The target is coenzyme PQQ synthesis protein D from Pseudomonadota.

Target sequence: MEPDRQLQTSDVVELNPNFHFRWEEPQQANVLLYPEGIVKLNETAAAILEACTGGQSIAVGVAELAERYGKADLTADALKFLEVAHAKGWIRIKS

Starting binder sequence: SLRDEKFEVLYRLMLLFERGGSDEDRAEFRELQRAFRRALRSGDYEEVYRRFVELERRVRAAQ

Structure prediction before any mutation:
């Protein structure tokens, strides 16, 4: 557990190794799979995780997400979700 | 990757147990879930993977 500080858009985050992100065809949803279970993600949550855990900063991920969906700025929404994900141990700060 | 392959087998087992499964097989699955968590820390997946695959075969054959 790493409850050290608030995320910043300059941070690089990655999925915690205990979690495996995948599309689940029977559920028609993205999920986080871990040894003891499965978390079903809504479309927005999955999109943020996919865009922001690819090795680039949150800022880059959010910019790519905004362009992909034709949105002006998703930074506040993305950070709000990523803070929750960080608190739950789904992601960790890499840099 | 070896890690990703282990998650795939884990997930297939979860789906199989939604359809049915003996109490004995479910107990073994829980033991293997704990072992997998340890393997994620150590990086040593060989034994857990072998047991997952064997359990998958057994449960699938029973359905």
């Amino acid at each position: 557990m790493e409850p050290d500080r608030q995320l910043q858009t300059s941070d690089v985050v990655e999925l915690n190794p205990n979690f495996h992100f995948r599309w689940e065809e029977p559920q028609q949803a993205n999920v986080l799979l871990y040894p003891e279970g499965i978390v079903k993600l809504n479309e927005t949550a999955a999109a943020i995780l996919e865009a922001c855990t690819g090795g680039q900063s949150i800022a880059v991920g959010v910019a790519e997400l905004a362009e992909r969906y034709g949105k002006a700025d998703l930074t506040a929404d993305a950070l709000k979700f990523l803070e929750v994900a960080h608190a739950k141990g789904w992601i960790r700060i890499k840099s | 990757s070896l890690r990703d392959e282990k998650f795939e087998v884990l997930y297939r087992l979860m789906l199989l147990f939604e359809r049915g499964g003996s109490d004995e097989d479910r107990a073994e699955f829980r033991e293997l879930q704990r072992a997998f968590r340890r393997a994620l820390r150590s990086g040593d997946y060989e034994e857990v993977y072998r047991r997952f695959v064997e359990l998958e075969r057994r449960v699938r054959a029973a359905q």

All structures and effects on binding described here are computed by a model, not measured.

## Trial 1

In the binder's first helix, Phe7 lies against target His20, Leu33 and Tyr34, and Leu10 against target Leu33 and Pro35. What does p.Phe7Ile/p.Leu10Phe do?

The predicted effect is strongly negative, and the binder cannot be placed reliably. Both positions stay hydrophobic, so shape probably matters here, though either edit could be responsible.

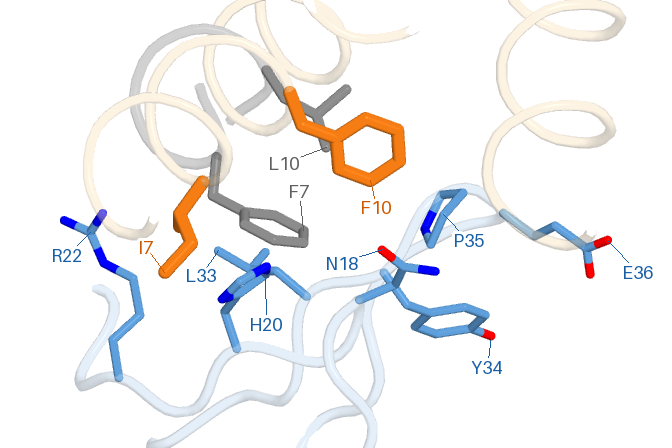
The p.Phe7Ile/p.Leu10Phe edits near target His20, Leu33, Tyr34 and Pro35, with old side chains gray, new ones orange and target residues blue. Each close-up shows one of several predicted models, with close polar atoms joined by dashes; only those that persist from model to model count as bonds in the text.

## Trial 2

Binder Ala35 and Phe52, in the second and third helices, make no lasting target contact. Does p.Ala35Glu/p.Phe52Met matter?

The variant performs about the same in silico, so the starting design remains the current lead. Neither new side chain engages the target, which may explain the tie.

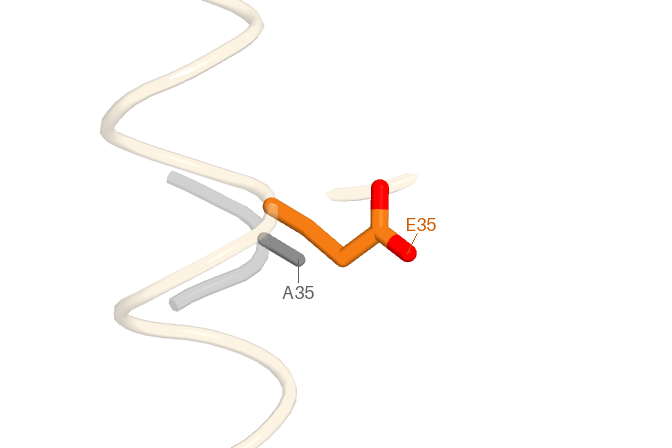
The p.Ala35Glu edit, with no target residue close enough to draw.

## Trial 3

Binder Leu10 touches target Leu33 and Pro35, while binder Met14 touches target Leu33 and Gly37. How does p.Leu10Asn/p.Met14Ile fare?

It underperforms the current lead by a wide margin in silico. One side chain turns polar and the other shorter and branched, but without a dependable modelled complex the cause is unclear.

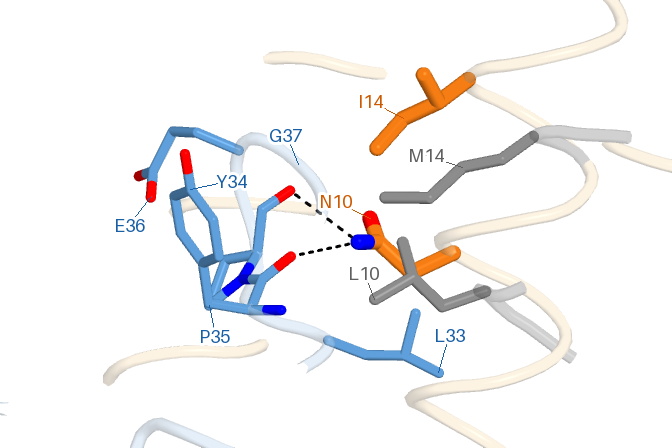
The p.Leu10Asn/p.Met14Ile edits beside target Leu33, Pro35 and Gly37.

## Trial 4

Binder Val53 has no regular target partner. What happens when it changes along with the same two residues facing target Leu33, in p.Leu10Asn/p.Met14Ile/p.Val53Ile?

Again the predicted effect is strongly negative, with no trustworthy binding arrangement. A slightly larger side chain in the third helix does not rescue the pair.

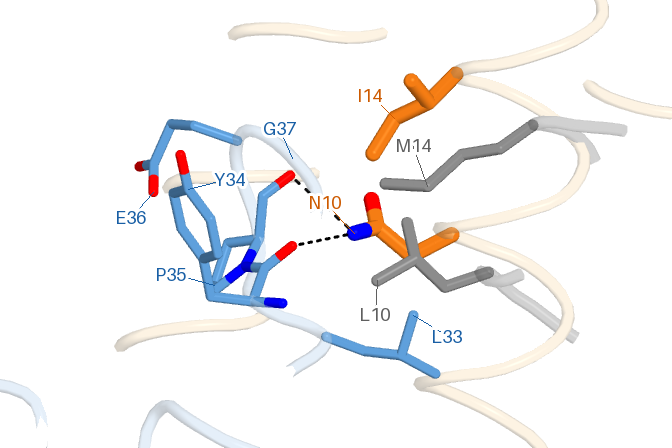
The p.Leu10Asn/p.Met14Ile edits of this variant, along target Leu33 through Gly37.

## Trial 5

Binder Glu5 and Glu54 lack steady target contacts, whereas Leu10 meets target Leu33 and Pro35. What follows from p.Glu5Ala/p.Leu10Asn/p.Glu54Ala?

The variant greatly underperforms in silico, and the starting design stays. Its placement is too uncertain to separate the loss of two negative charges from the loss of leucine.

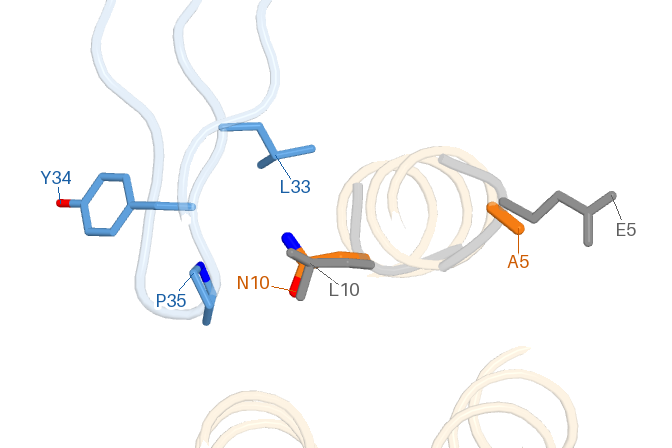
The p.Glu5Ala/p.Leu10Asn edits, laid onto the earlier design's pose, with target Leu33, Tyr34 and Pro35.

## Trial 6

What about p.Leu10Asn/p.Phe52Met, which replaces the leucine on target Leu33 and Pro35 along with a phenylalanine outside the interface?

The predicted effect is positive, and both edits enter the current lead. Binder Asn10 gives up target Leu33 but stays against Pro35 and hydrogen bonds to its backbone, which a leucine side chain cannot do. Binder Phe7 also gains target Asn18, while binder Tyr11 loses target Arg22.

The new bond may help, yet Asn10 appears in three much poorer variants too. Its value seems to depend on the rest of the binder, perhaps on how Met52 lets the helices settle.

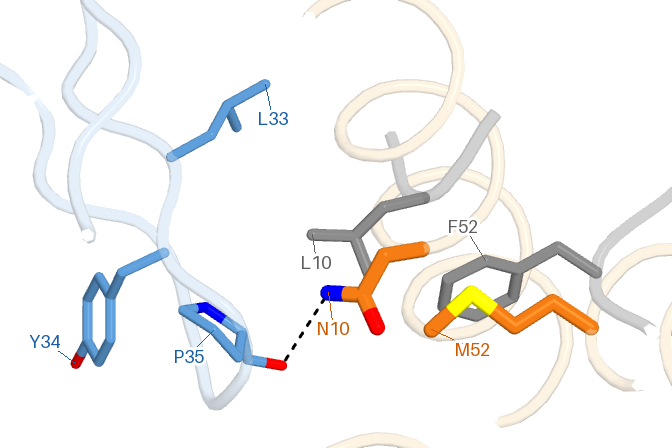
The p.Leu10Asn/p.Phe52Met edits, shown with target Leu33, Tyr34 and Pro35.

## Trial 7

Binder Met14 now touches only target Gly37, and binder Val53 remains off the interface. How does p.Met14Ile/p.Val53Ile compare?

It outperforms the current lead in silico and replaces it. Binder Ile14 keeps target Gly37 and Ile53 adds no contact, so the contacts do not explain the gain. This design differs from that of trial 4 only by p.Phe52Met, so a residue outside the interface decides how this combination fares, possibly through internal packing.

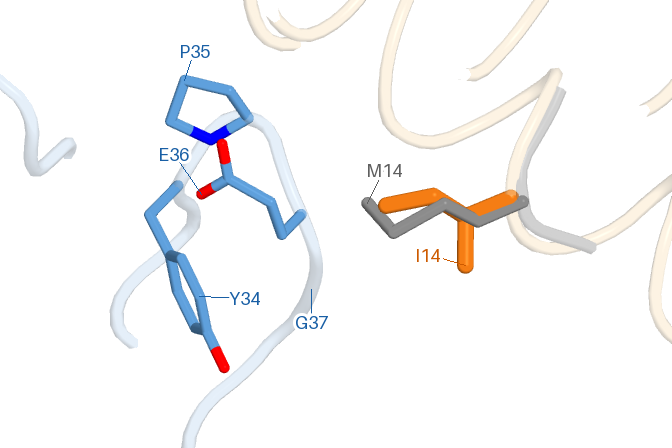
The p.Met14Ile edit next to target Pro35, Glu36 and Gly37.

## Trial 8

Binder Glu8 rests against target Arg22 and forms a salt bridge with it, while binder Leu40 touches target Asn18. What is the effect of p.Glu8Ala/p.Leu40Tyr?

A large negative effect is predicted, and no credible complex emerges. Alanine cannot keep the charge pair, and tyrosine may be too bulky for its site, but the two explanations are not tested separately.

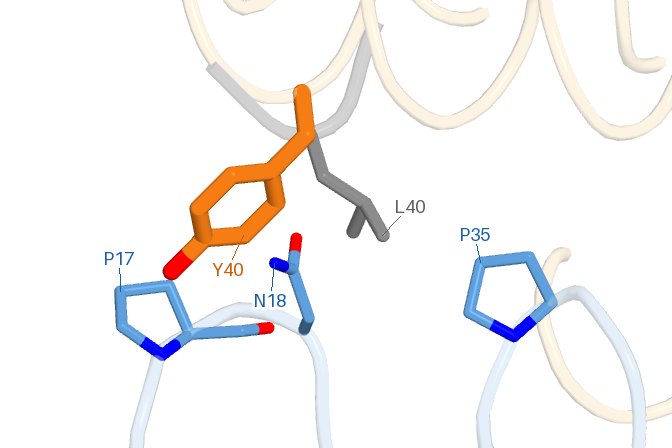
The p.Leu40Tyr edit, overlaid on the earlier design's pose near target Pro17, Asn18 and Pro35.

## Trial 9

Neither Asp23 nor Ala35, in the binder's second helix, consistently reaches the target. Where does p.Asp23Glu/p.Ala35Leu leave the design?

It underperforms severely in silico, with no well-defined position on the target. No direct contact accounts for this; an effect on the binder's own fold is one possibility.

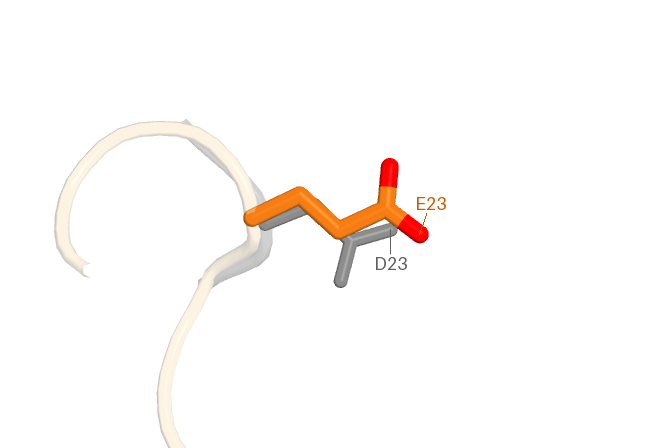
The p.Asp23Glu edit on the earlier design's pose, with no target residue near enough to show.

## Trial 10

Binder Asp4 touches target His20, and binder Tyr11 lies against target Glu24, Leu33 and Ile38, hydrogen bonding to Glu24. How does the design respond to p.Asp4Pro/p.Tyr11Pro?

The predicted effect is strongly negative, and the new contacts cannot be assigned. Proline lacks the backbone amide hydrogen that a helix uses, so the edits probably distort the first helix as well as removing the tyrosine's ring and hydroxyl.

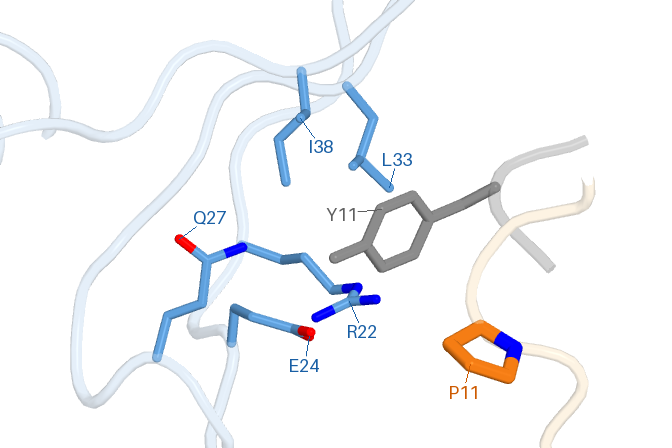
The p.Tyr11Pro edit, superimposed on the earlier design's pose by target Glu24, Leu33 and Ile38.

## Trial 11

Binder Lys6, Tyr45 and Glu54 have no persistent target contacts. What comes of p.Lys6Ala/p.Tyr45Phe/p.Glu54Ala?

This variant far outperforms the current lead in silico, and all three edits are carried forward. None of the new residues engages the target, so the gain is presumably indirect. Alanine favors helices, and phenylalanine may suit the binder's own packing. No single edit can be credited, and p.Glu54Ala also occurs in the much poorer variant of trial 5.

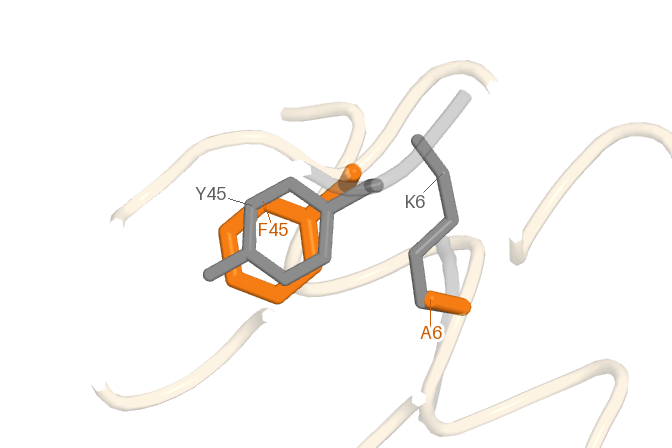
The p.Lys6Ala/p.Tyr45Phe edits, with no target residue within drawing range.

## Trial 12

Binder Arg3 hydrogen bonds to the backbone of target Pro17 and Phe19, and binder Leu40 now sits against target Asn18 and Pro35. Does p.Arg3Ile/p.Leu40Ile help or hurt?

The predicted effect is negative. Binder Ile3 has no stable partner, Ile40 shifts to target Pro17 and Asn18, and binder Gln33 picks up target Glu36. Isoleucine's side chain cannot donate hydrogen bonds, so losing the arginine is a plausible cause, though the shift at position 40 may contribute.

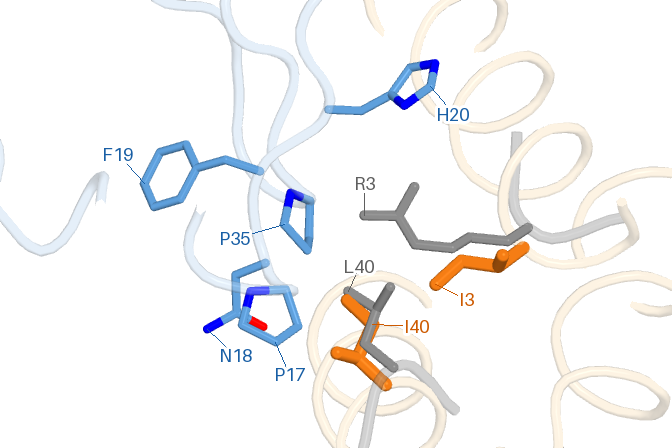
The p.Arg3Ile/p.Leu40Ile edits among target Pro17, Asn18, Phe19 and Pro35.

## Trial 13

Binder Gln33 and Arg37 both touch target Pro35; the glutamine hydrogen bonds to its backbone, and the arginine forms a salt bridge with target Glu36. What does p.Gln33Ile/p.Arg37Gly bring?

In silico, it underperforms the current lead. Binder Ile33 contacts target Pro35 and Glu36 without the hydrogen bond, and binder Gly37 drops out of the interface. A new hydrogen bond from binder Tyr11 to target Gln27 apparently cannot offset the lost polar links, and glycine may also loosen the helix.

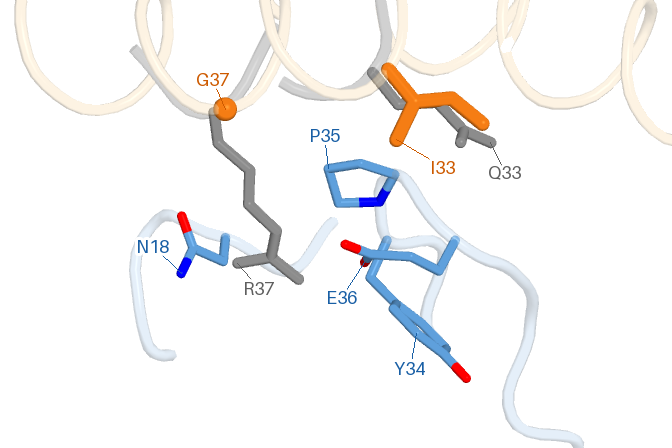
The p.Gln33Ile/p.Arg37Gly edits facing target Pro35 and Glu36.

## Trial 14

Binder Glu8 both lies against and pairs its charge with target Arg22, while binder Ile14 now touches target Glu36 and Gly37. How does p.Glu8Asp/p.Ile14Met perform?

Its predicted effect is negative. The shorter binder Asp8 retains the salt bridge but not the packing, and Met14 touches only target Gly37. These reduced contacts may explain the decline, even though binder Tyr11 gains a hydrogen bond to target Gln27 and binder Arg37 adds packing against target Glu36.

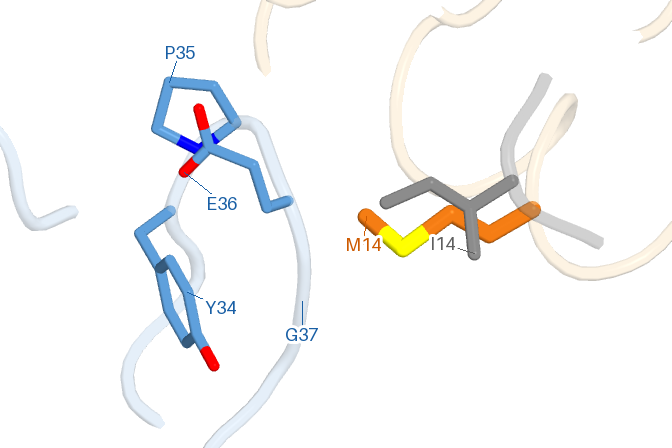
The p.Ile14Met edit alongside target Glu36 and Gly37.

## Trial 15

Binder Phe7 spans target Asn18, Phe19, His20 and Leu33. Binder Asn10 and Phe36 meet target Pro35, with the asparagine hydrogen bonded to its backbone. What results from p.Phe7Thr/p.Asn10Ile/p.Phe36Val?

The design underperforms heavily in silico and finds no convincing fit. Shrinking two aromatic side chains and removing a hydrogen bond probably strips too much from the interface, although each edit's share is unknown.

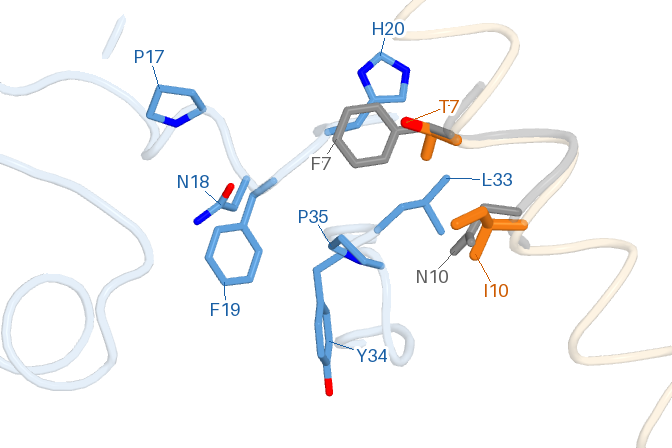
The p.Phe7Thr/p.Asn10Ile edits, placed on the earlier design's pose near target Asn18, His20, Leu33 and Pro35.

## Trial 16

Binder Leu15, in the first helix, and Asp44, in a loop, hold no steady contact with the target. Does p.Leu15Arg/p.Asp44Asn make a difference?

The predicted effect is roughly neutral, and the current lead is kept. Both new residues stay off the interface. Binder Tyr11 again gains a hydrogen bond to target Gln27, with no evident benefit.

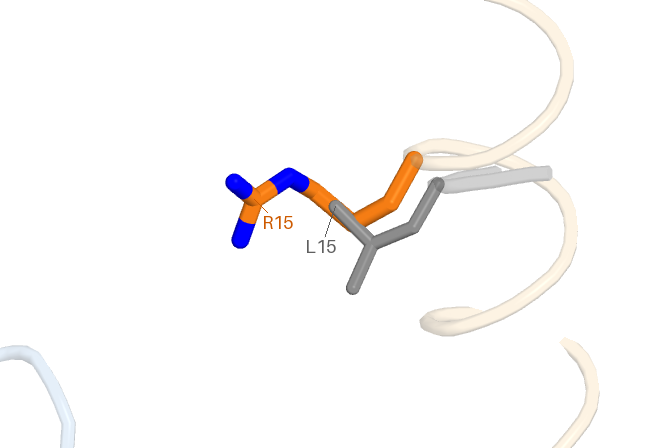
The p.Leu15Arg edit, with no target residue close enough to appear.

## The final design

The best design overall comes from trial 11 and far outperforms the start in silico, with a confidently predicted interface. It carries p.Lys6Ala/p.Leu10Asn/p.Met14Ile/p.Tyr45Phe/p.Phe52Met/p.Val53Ile/p.Glu54Ala.

Final binder sequence: SLRDEAFEVNYRLILLFERGGSDEDRAEFRELQRAFRRALRSGDFEEVYRRMIALERRVRAAQ

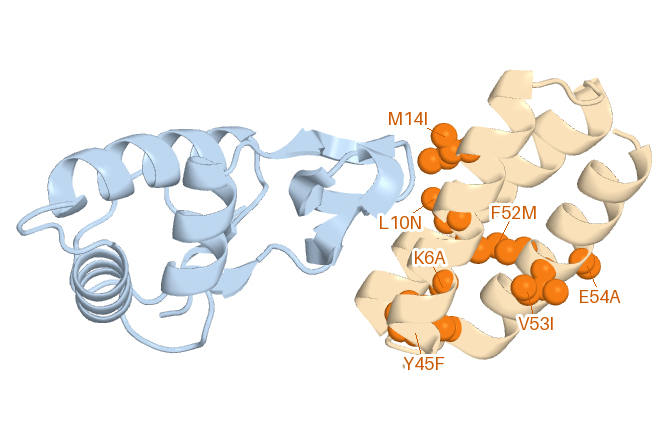
The whole final complex, with the target pale blue, the binder pale orange and side chains that differ from the start as orange spheres.

## What this target wants

The predictions favor a binder that surrounds target Pro35. Binder Phe36 and Leu40 offer its ring hydrophobic surface, while the amides of binder Asn10 and Gln33 hydrogen bond to its backbone. Along the first helix, the favored design has aromatic Phe7 and Tyr11 against target Leu33, and branched Ile14 against target Glu36 and Gly37.

Long charged side chains complete the modelled interface: binder Arg3 reaches the backbone of target Pro17 and Phe19, binder Glu8 pairs with target Arg22, and binder Arg37 pairs with target Glu36.

Residues outside the interface count too. Binder Asn10 and Ile14 do well only in designs carrying Met52, and Ala6, Phe45 and Ala54 are favored as a group. Although the edits come in combinations, the predictions argue against prolines in the first helix, smaller replacements for the interface aromatics, and removing the salt bridges or the hydrogen bonds to the target's backbone.